# Antibody Fv design against a Pseudomonas DUF3077 domain-containing protein

Target, a DUF3077 domain-containing protein from Pseudomonas: MKKPIPDPPCIRNTSHYYLINPDLNPADALTHTLELMSGIKTTLDEYICANAGEPGVPMLVNTVHQVQMVQALTSFVLQRDEQAP

Starting Fv, with VH and VL each numbered sequentially: VH: DVQLQESGPSLVKPSQTLSLTCSVTGDLVAIGAWSWIRKFPGNRLEYMGYVVNEDFSYYNPSLKSRISITRDTSKNQYYLDLNSVTTEDTATYYCANRYLDYWGQGTLVTVSA VL: DIVLTQSPATLSVTPGNSVSLSCRASQSIRRNLHWYQQKSHESPRLLIKYASTLESGIPSRFRGRGRGTRFRLSINSVETEDFGMYFCQQSRRSPKTFGGGTKLEIK

The predicted pose of the binder on its target:
């Protein structure tokens, strides 16, 4: 059999160096989220551009659309938070 | 290392628009959140606002509709436009990231007739 | 806007002695207070974030403490490179605001 033992769930490298500061206010957290989403989108855009026409690229284009929706929703909440008294 | 550098005119006449550029190296403007701060004569610091993407910019209410902060990700720069300036806008202007842990060197802008 | 009041406005000290600077907020900012140093002709430099966390590269003679409305920055055994302006800054609510500063000068 060619599979390793057992079939693990997809293992993500959960960065042990990224700790959430408990004093982080909502606007800063939302801004960090937007920064992370922008980094993800930039990586995806670069790959899509470099690999135009390859199989699987349409799946990544769909992923970019999801990132854009997260950015839009996050920005909406951030705007409301920054305008709150 | 992240470096920010302000550029623009050092003298602006009253009622004109003050326009400054911040050039960023060592980080991507497209990914970050970027702010402008100014320091008046007498050491009073004022946070002016930030931009985080095309969908959202925050501006200090004290500046209201006079201020615009925009960015150009292809040049890795972001900008300050302050309209209808008066002599009270004379200050040293700093670019910085939104969290204020990286600052530019500052540029003195004098508003006078 | 949250007002930060720093005292004293000027503090004269002989190198080797220790000092303490105060920052008071007009309302609770919990621990969302940061300390900056600015020397002549330089940009502000972050020293302490979130009241007590030393920024990387800052000497251990700097120490921050406080929460709520009252905060202090202590400098043990002041060195000649420590003279300059010190600002507190709050990030609890927008707009971010700064204190009026304390000038640390040689006696």
């Amino acid at each position: 059999m060619k599979k390793p033992i057992p079939d693990p769930p997809c293992i993500r490298n959960t960065s042990h160096y990224y700790l959430i500061n408990p004093d982080l206010n909502p606007a800063d957290a939302l801004t960090h989220t937007l920064e992370l989403m922008s980094g993800i989108k930039t990586t995806l855009d670069e790959y899509i551009c470099a690999n135009a026409g390859e199989p699987g690229v349409p799946m990544l284009v769909n992923t970019v659309h999801q990132v854009q929706m997260v950015q839009a929703l996050t920005s909406f909440v951030l705007q409301r938070d920054e305008q709150a008294p | 290392d992240v470096q920010l550098q302000e550029s623009g005119p050092s003298l602006v006449k009253p009622s004109q628009t003050l326009s400054l550029t911040c050039s960023v190296t060592g980080d991507l403007v497209a990914i970050g959140a970027w702010s402008w701060i100014r320091k008046f004569p007498g050491n009073r610091l004022e946070y002016m606002g930030y931009v985080v993407n095309e969908d959202f910019s925050y501006y200090n209410p004290s500046l209201k509709s006079r201020i615009s902060i925009t960015r150009d990700t292809s040049k890795n720069q972001y900008y300050l436009d302050l309209n209808s300036v008066t002599t009270e806008d004379t200050a040293t202007y700093y670019c910085a990231n939104r969290y204020l842990d990286y600052w530019g060197q500052g540029t003195l802008v004098t508003v006078s007739a | 806007d949250i007002v930060l009041t720093q005292s004293p406005a000027t503090l004269s000290v002989t190198p080797g002695n220790s000092v303490s600077l105060s920052c008071r907020a007009s309302q609770s900012i919990r621990r969302n207070l940061h300390w900056y140093q600015q020397k002549s002709h330089e940009s502000p430099r972050l020293l302490i974030k979130y009241a007590s966390t030393l920024e990387s590269g800052i000497p251990s003679r700097f120490r921050g403490r406080g929460r709520g409305t009252r905060f202090r920055l202590s400098i043990n055994s002041v060195e000649t490179e420590d003279f300059g302006m010190y600002f507190c800054q709050q990030s609890r609510r927008s707009p971010k605001t700064f204190g009026g500063g304390t000038k640390l000068e040689i006696k």

None of these antibodies has been made or assayed, and all structures and binding effects are predictions.

## 1. VH I31K and VH V52H

VH I31 rests against target S38 and G39, and VH V52 against target L34. With both replaced, predicted binding is much weaker, and the starting design remains the baseline. No reliable pose emerges. Lysine and histidine may be too polar for these close nonpolar contacts, although either replacement could be responsible.

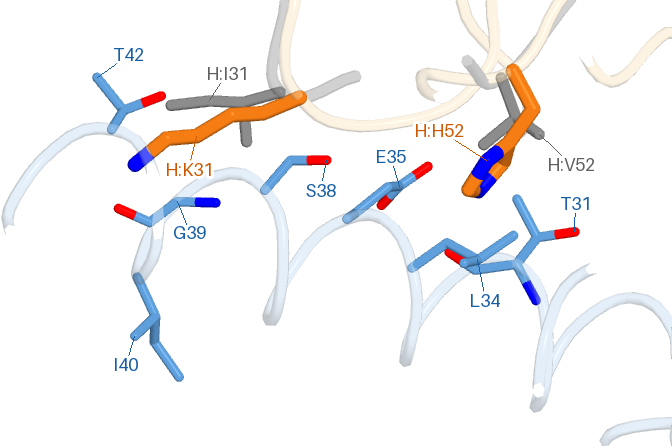
VH I31K and V52H overlaid on the baseline pose near target L34, S38 and G39, with old side chains gray, new ones orange and target residues blue. Each close-up shows one of several predicted models, with close polar atoms joined by dashes; the description keeps to bonds found in a majority of the models.

## 2. VH I31V and VH D55T

VH I31 contacts target S38 and G39, while VH D55 only grazes target S75. Computed binding goes down sharply, and the pair is dropped. The pose is uncertain. Valine may be too short to cover the small target residues, but the lost aspartate could also matter.

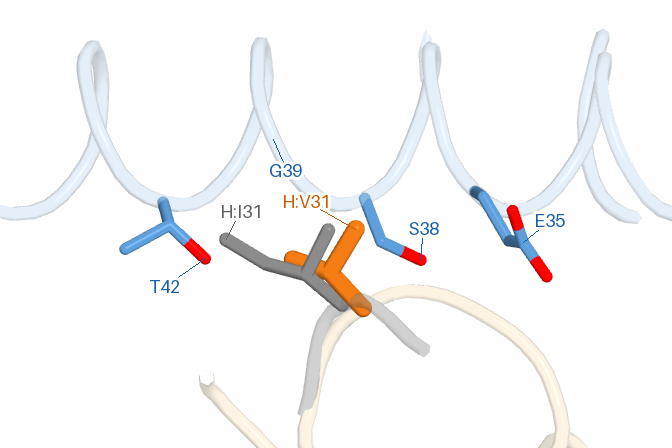
VH I31V overlaid on the baseline pose near target S38 and G39.

## 3. VH I31F and VL Y50H

These replacements alter the VH I31 contact with target S38 and G39 and the VL Y50 contact with target D23. The combination is predicted to be harmful and is not kept. No dependable pose shows why, though phenylalanine may fit the helix surface less well than isoleucine.

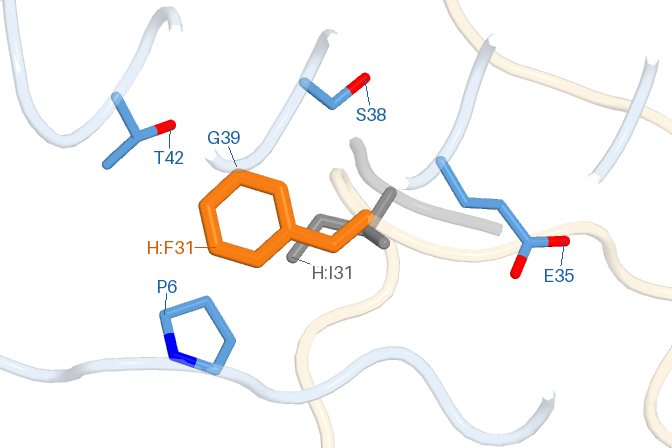
VH I31F beside target E35, S38 and G39.

## 4. VL R30H and VL Y50F

VL R30 brushes target D23, and VL Y50 lies against it. Predicted binding is essentially unchanged, so the baseline stands. VL H30 has no persistent contact, VL F50 still meets D23, and the VL R92 backbone gains a hydrogen bond to target N25. The ring at VL 50 appears sufficient here without its hydroxyl.

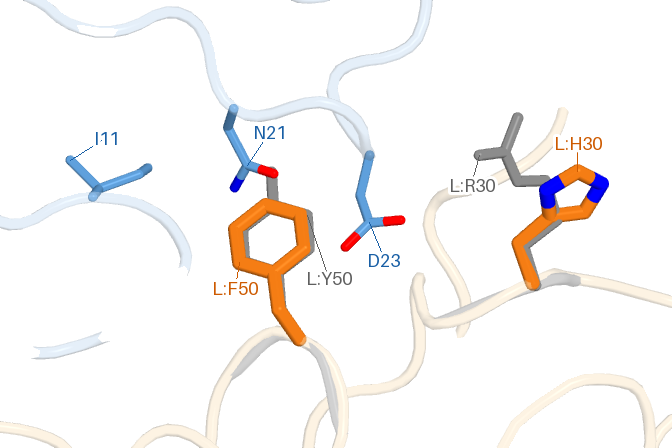
VL R30H and Y50F near target N21 and D23, with the baseline overlaid on the new pose.

## 5. VH A33P and VH Y99S

The VH A33 backbone hydrogen-bonds to target E35. VH Y99 lies against target D28, H32 and E35 and hydrogen-bonds to the last two. The pair is predicted to be very harmful and is discarded. The complex cannot be modelled with confidence. Proline lacks a backbone NH to donate, and serine offers little of a ring's surface, so both are plausible causes.

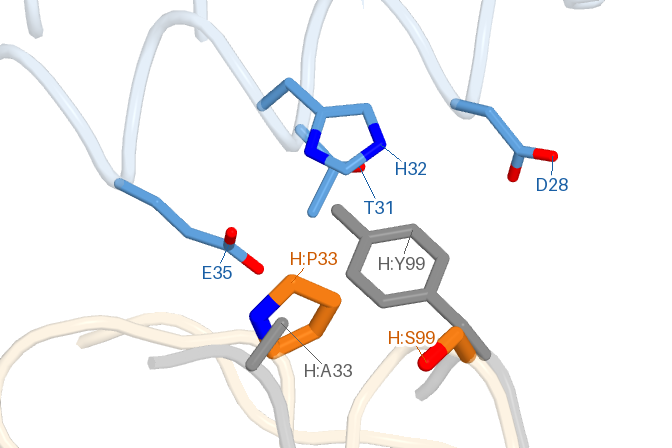
VH A33P and Y99S overlaid on the baseline pose near target D28, H32 and E35.

## 6. VH Y99R and VL S94G

VH Y99 spans target D28, H32 and E35, and VL S94 hydrogen-bonds to target E82. Computed binding goes down, leaving the baseline in place. The pose is unresolved. Glycine removes the bonding hydroxyl, and arginine, despite the nearby acids, may substitute poorly for an aromatic ring.

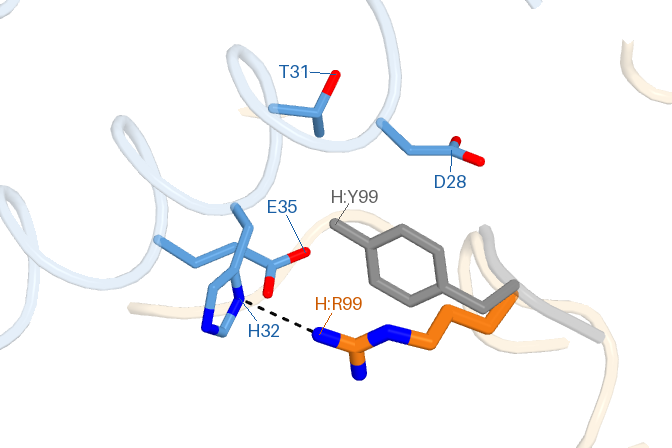
VH Y99R with target D28, T31, H32 and E35.

## 7. VH Y99R and VL N32D

The same replacement of VH Y99 now accompanies one at VL N32, which hydrogen-bonds to the backbone of target D23. Predicted binding is weaker, and neither is retained. Again there is no trustworthy pose. The repeat casts suspicion on arginine, but aspartate also loses an amide donor and puts negative charge near D23.

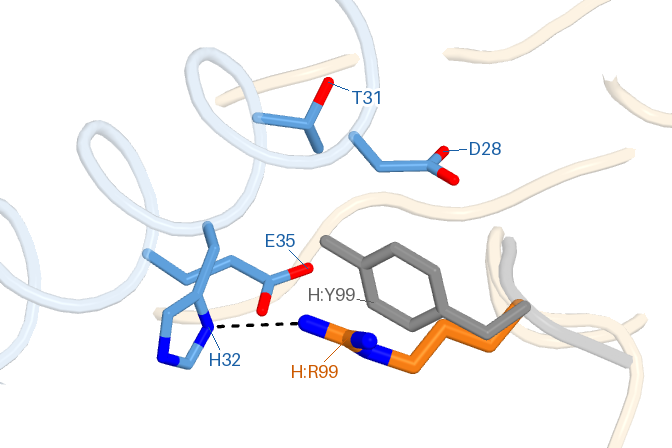
VH Y99R near target D28, H32 and E35.

## 8. VH Y58P and VH R98Q

VH Y58 contacts target E82. VH R98 forms salt bridges with target D28 and E82, packs against D28 and T31, and hydrogen-bonds to T31. Computed binding falls steeply, and the baseline holds. No clear pose is found. Glutamine cannot form the salt bridges, and proline may distort the strand flanking CDR-H2.

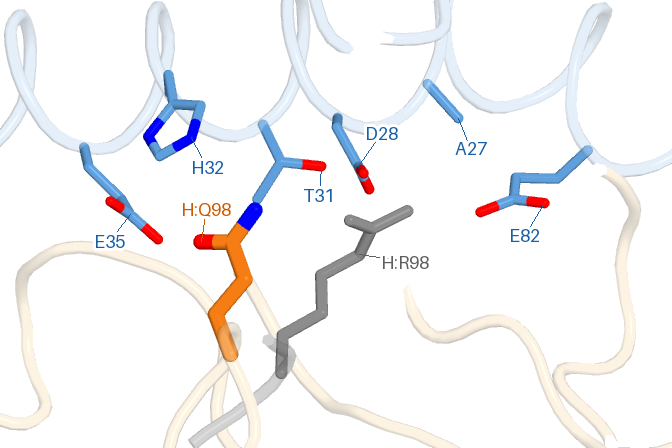
VH R98Q overlaid on the baseline pose near target D28, T31 and E82.

## 9. VH S57T and VH D101E

Neither VH S57 nor VH D101 touches the target consistently. The replacements are predicted to be harmless but bring no gain and are not adopted. Both new residues stay out of steady contact, which probably explains the tolerance. Elsewhere, VH N53 gains contacts with target L34, S38 and Q71, while VH A33 loses its bond to target E35 and VH F56 its contact with target E82.

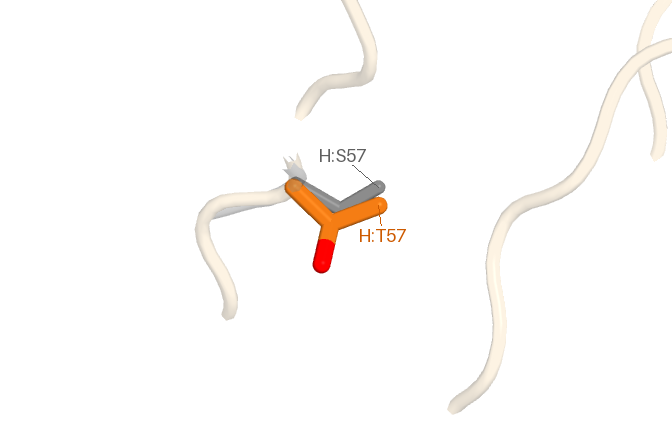
VH S57T, with no target residue close enough to draw.

## 10. VH V52Y and VH F56S

VH V52 meets target L34, and VH F56 covers target L78, Q79 and E82. Predicted binding is far weaker, so the pair is set aside. The binding mode is uncertain. Tyrosine may crowd a site suited to valine, while serine gives up most of the nonpolar surface facing L78.

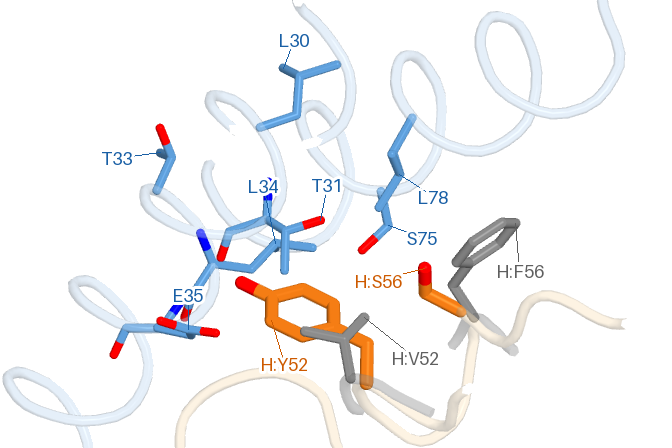
VH V52Y and F56S overlaid on the baseline pose near target L34, S75 and L78.

## 11. VL R93Y and VL S94R

VL R93 hydrogen-bonds to the backbone of target P85, and VL S94 to target E82. This combination is predicted to be strongly harmful and is rejected. It yields no reliable pose. Arginine could in principle pair with E82, so its bulk or the loss of VL R93 may outweigh that attraction.

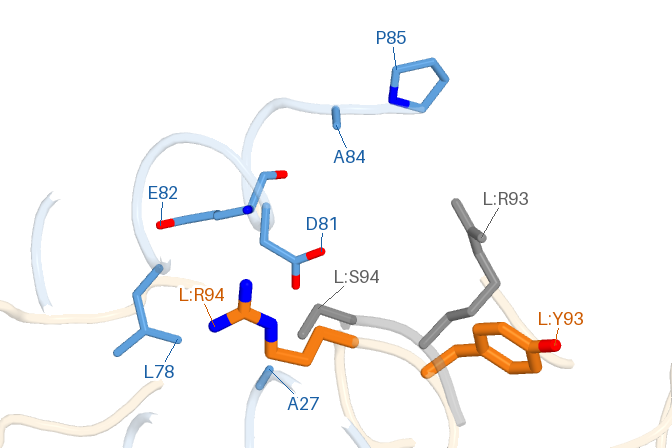
VL R93Y and S94R near target D81, E82 and P85.

## 12. VH I31V and VL N32Y

VH I31 sits on target S38 and G39, and VL N32 bonds to the target D23 backbone. Computed binding drops greatly, and the baseline is unchanged. The pose is again doubtful. A second large loss with valine suggests that isoleucine's extra carbon matters, although tyrosine may also be too large at VL 32.

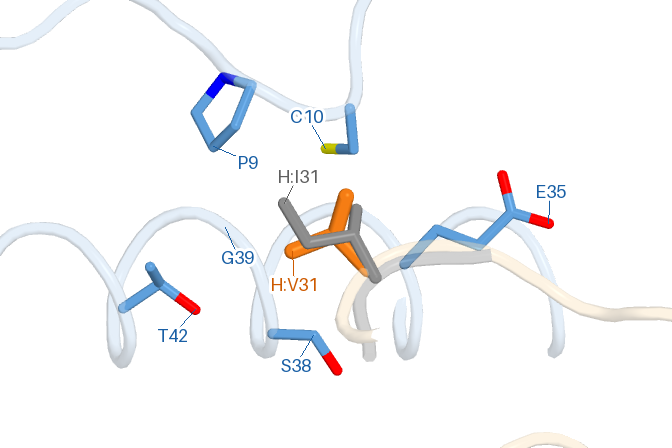
VH I31V with target E35, S38, G39 and T42.

## 13. VH G32K and VH A33V

VH G32 scarcely reaches target E35, to which the VH A33 backbone hydrogen-bonds. Predicted binding is stronger, and the variant becomes the baseline.

Both new side chains pack against E35, and valine preserves the backbone bond that proline could not donate. The added packing is the likely benefit. Lysine also suits an acidic neighbor, though no salt bridge appears. The VL R92 backbone gains a bond to target N25, while VH F56 loses contact with target E82, and VH R98 loses its packing on target D28 and its bond to target T31.

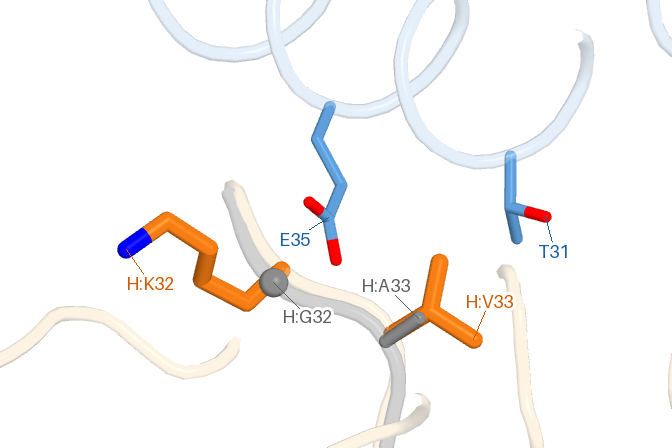
VH G32K and A33V beside target T31 and E35.

## 14. VL S91L and VL S94Q

The VL S91 backbone hydrogen-bonds to target N25, and VL S94 bonds to target E82. Computed binding goes up, and both replacements enter the baseline.

Leucine keeps the backbone bond. Glutamine both bonds to and packs against E82, suggesting that a longer, neutral donor suits this site. New contacts join VH Y99 to target T31, VL N32 to target N25 and VL Y50 to target L24. The VH Y58 contact with E82 and the VL R92 bond to N25 disappear. The gain cannot be assigned to either replacement alone.

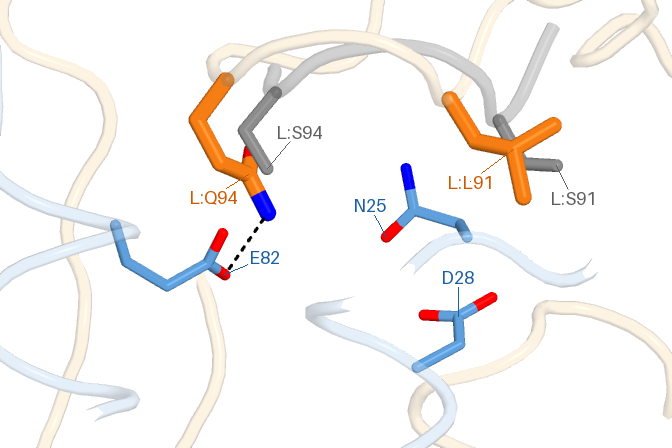
VL S91L and S94Q with target N25, D28 and E82.

## 15. VH K32G and VL L91S

VH K32 lies against target E35, and the VL L91 backbone bonds to target N25. Restoring both original residues is predicted to be very harmful, so lysine and leucine stay. No convincing pose remains. At least one of these larger side chains appears necessary alongside VH V33 and VL Q94, perhaps for packing or loop shape.

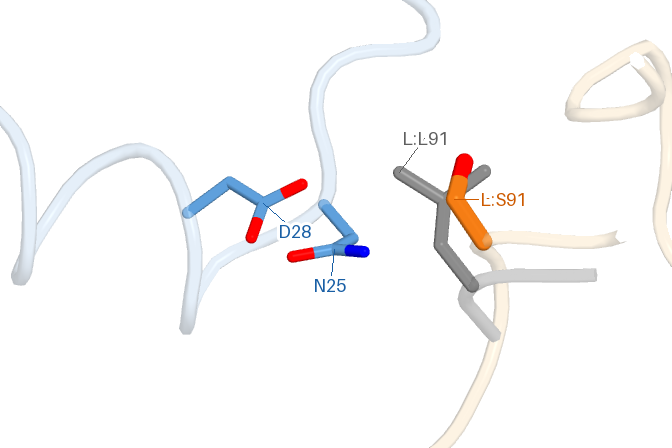
VL L91S near target N25 and D28.

## 16. VH Y99F and VL K96R

VH Y99 now contacts target D28, T31, H32 and E35, hydrogen-bonding to E35 and the H32 backbone. VL K96 only skims target D28. The pair is predicted to be helpful and becomes the baseline.

Phenylalanine keeps the packing against D28, T31 and H32 but loses both hydrogen bonds and the E35 contact. VL R96 forms a salt bridge with D28 and a hydrogen bond to target N25. Its guanidinium group plausibly drives the gain, though it is not tested alone. Set against the serine and arginine variants, this suggests that VH 99 needs its ring more than its hydroxyl.

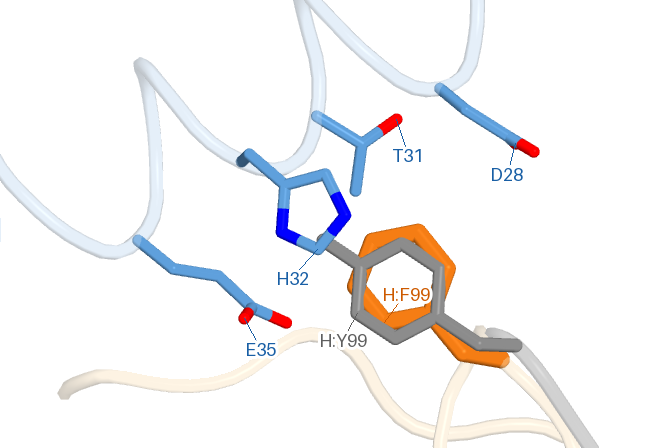
VH Y99F against target D28, T31, H32 and E35.

## Final design and target preferences

The best design carries VH G32K, A33V and Y99F with VL S91L, S94Q and K96R. Its predicted binding is much stronger than that of the starting Fv, and its interface is modelled with confidence.

Final sequence: VH: DVQLQESGPSLVKPSQTLSLTCSVTGDLVAIKVWSWIRKFPGNRLEYMGYVVNEDFSYYNPSLKSRISITRDTSKNQYYLDLNSVTTEDTATYYCANRFLDYWGQGTLVTVSA VL: DIVLTQSPATLSVTPGNSVSLSCRASQSIRRNLHWYQQKSHESPRLLIKYASTLESGIPSRFRGRGRGTRFRLSINSVETEDFGMYFCQQLRRQPRTFGGGTKLEIK

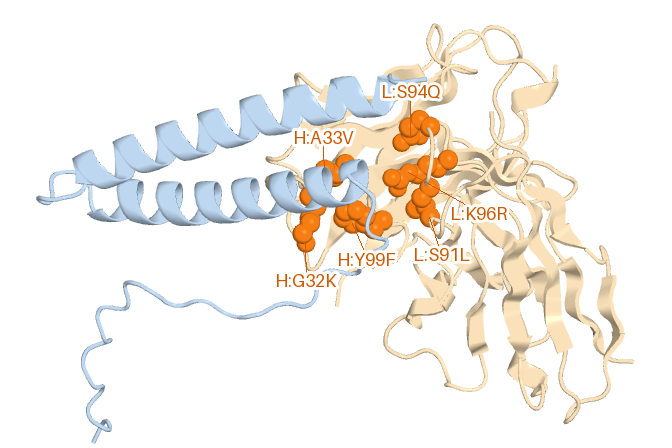
The final complex, with the target pale blue, the Fv pale orange and side chains that differ from the start as orange spheres.

The predictions favor positive charge facing the target's acids: VL R31 at D23, VL R96 at D28 and VH R98 at E82. Neutral hydrogen-bonding groups complete this network, with VH Y50 and VL Q94 at target E82, and VL N32 and the VL L91 backbone at target N25. Target E35 is best served by packing from VH K32 and V33, with the backbone NH of V33 left available.

On the helical surfaces, the models favor VH I31 at target S38 and G39, and aromatic rings at VH 56, facing target L78 and Q79, and at VH 99, facing target D28, T31 and H32. A ring at VL 50 covers target D23 and L24.

The predictions disfavor proline at VH 33 or 58, bulky rings at VH 52, replacing VH I31, R98 or VL N32, and removing the rings at VH 56 or 99. Arginine at VH 99 or VL 94 also fares poorly despite nearby acids. Because every replacement is made in a pair, these preferences for individual positions remain inferences.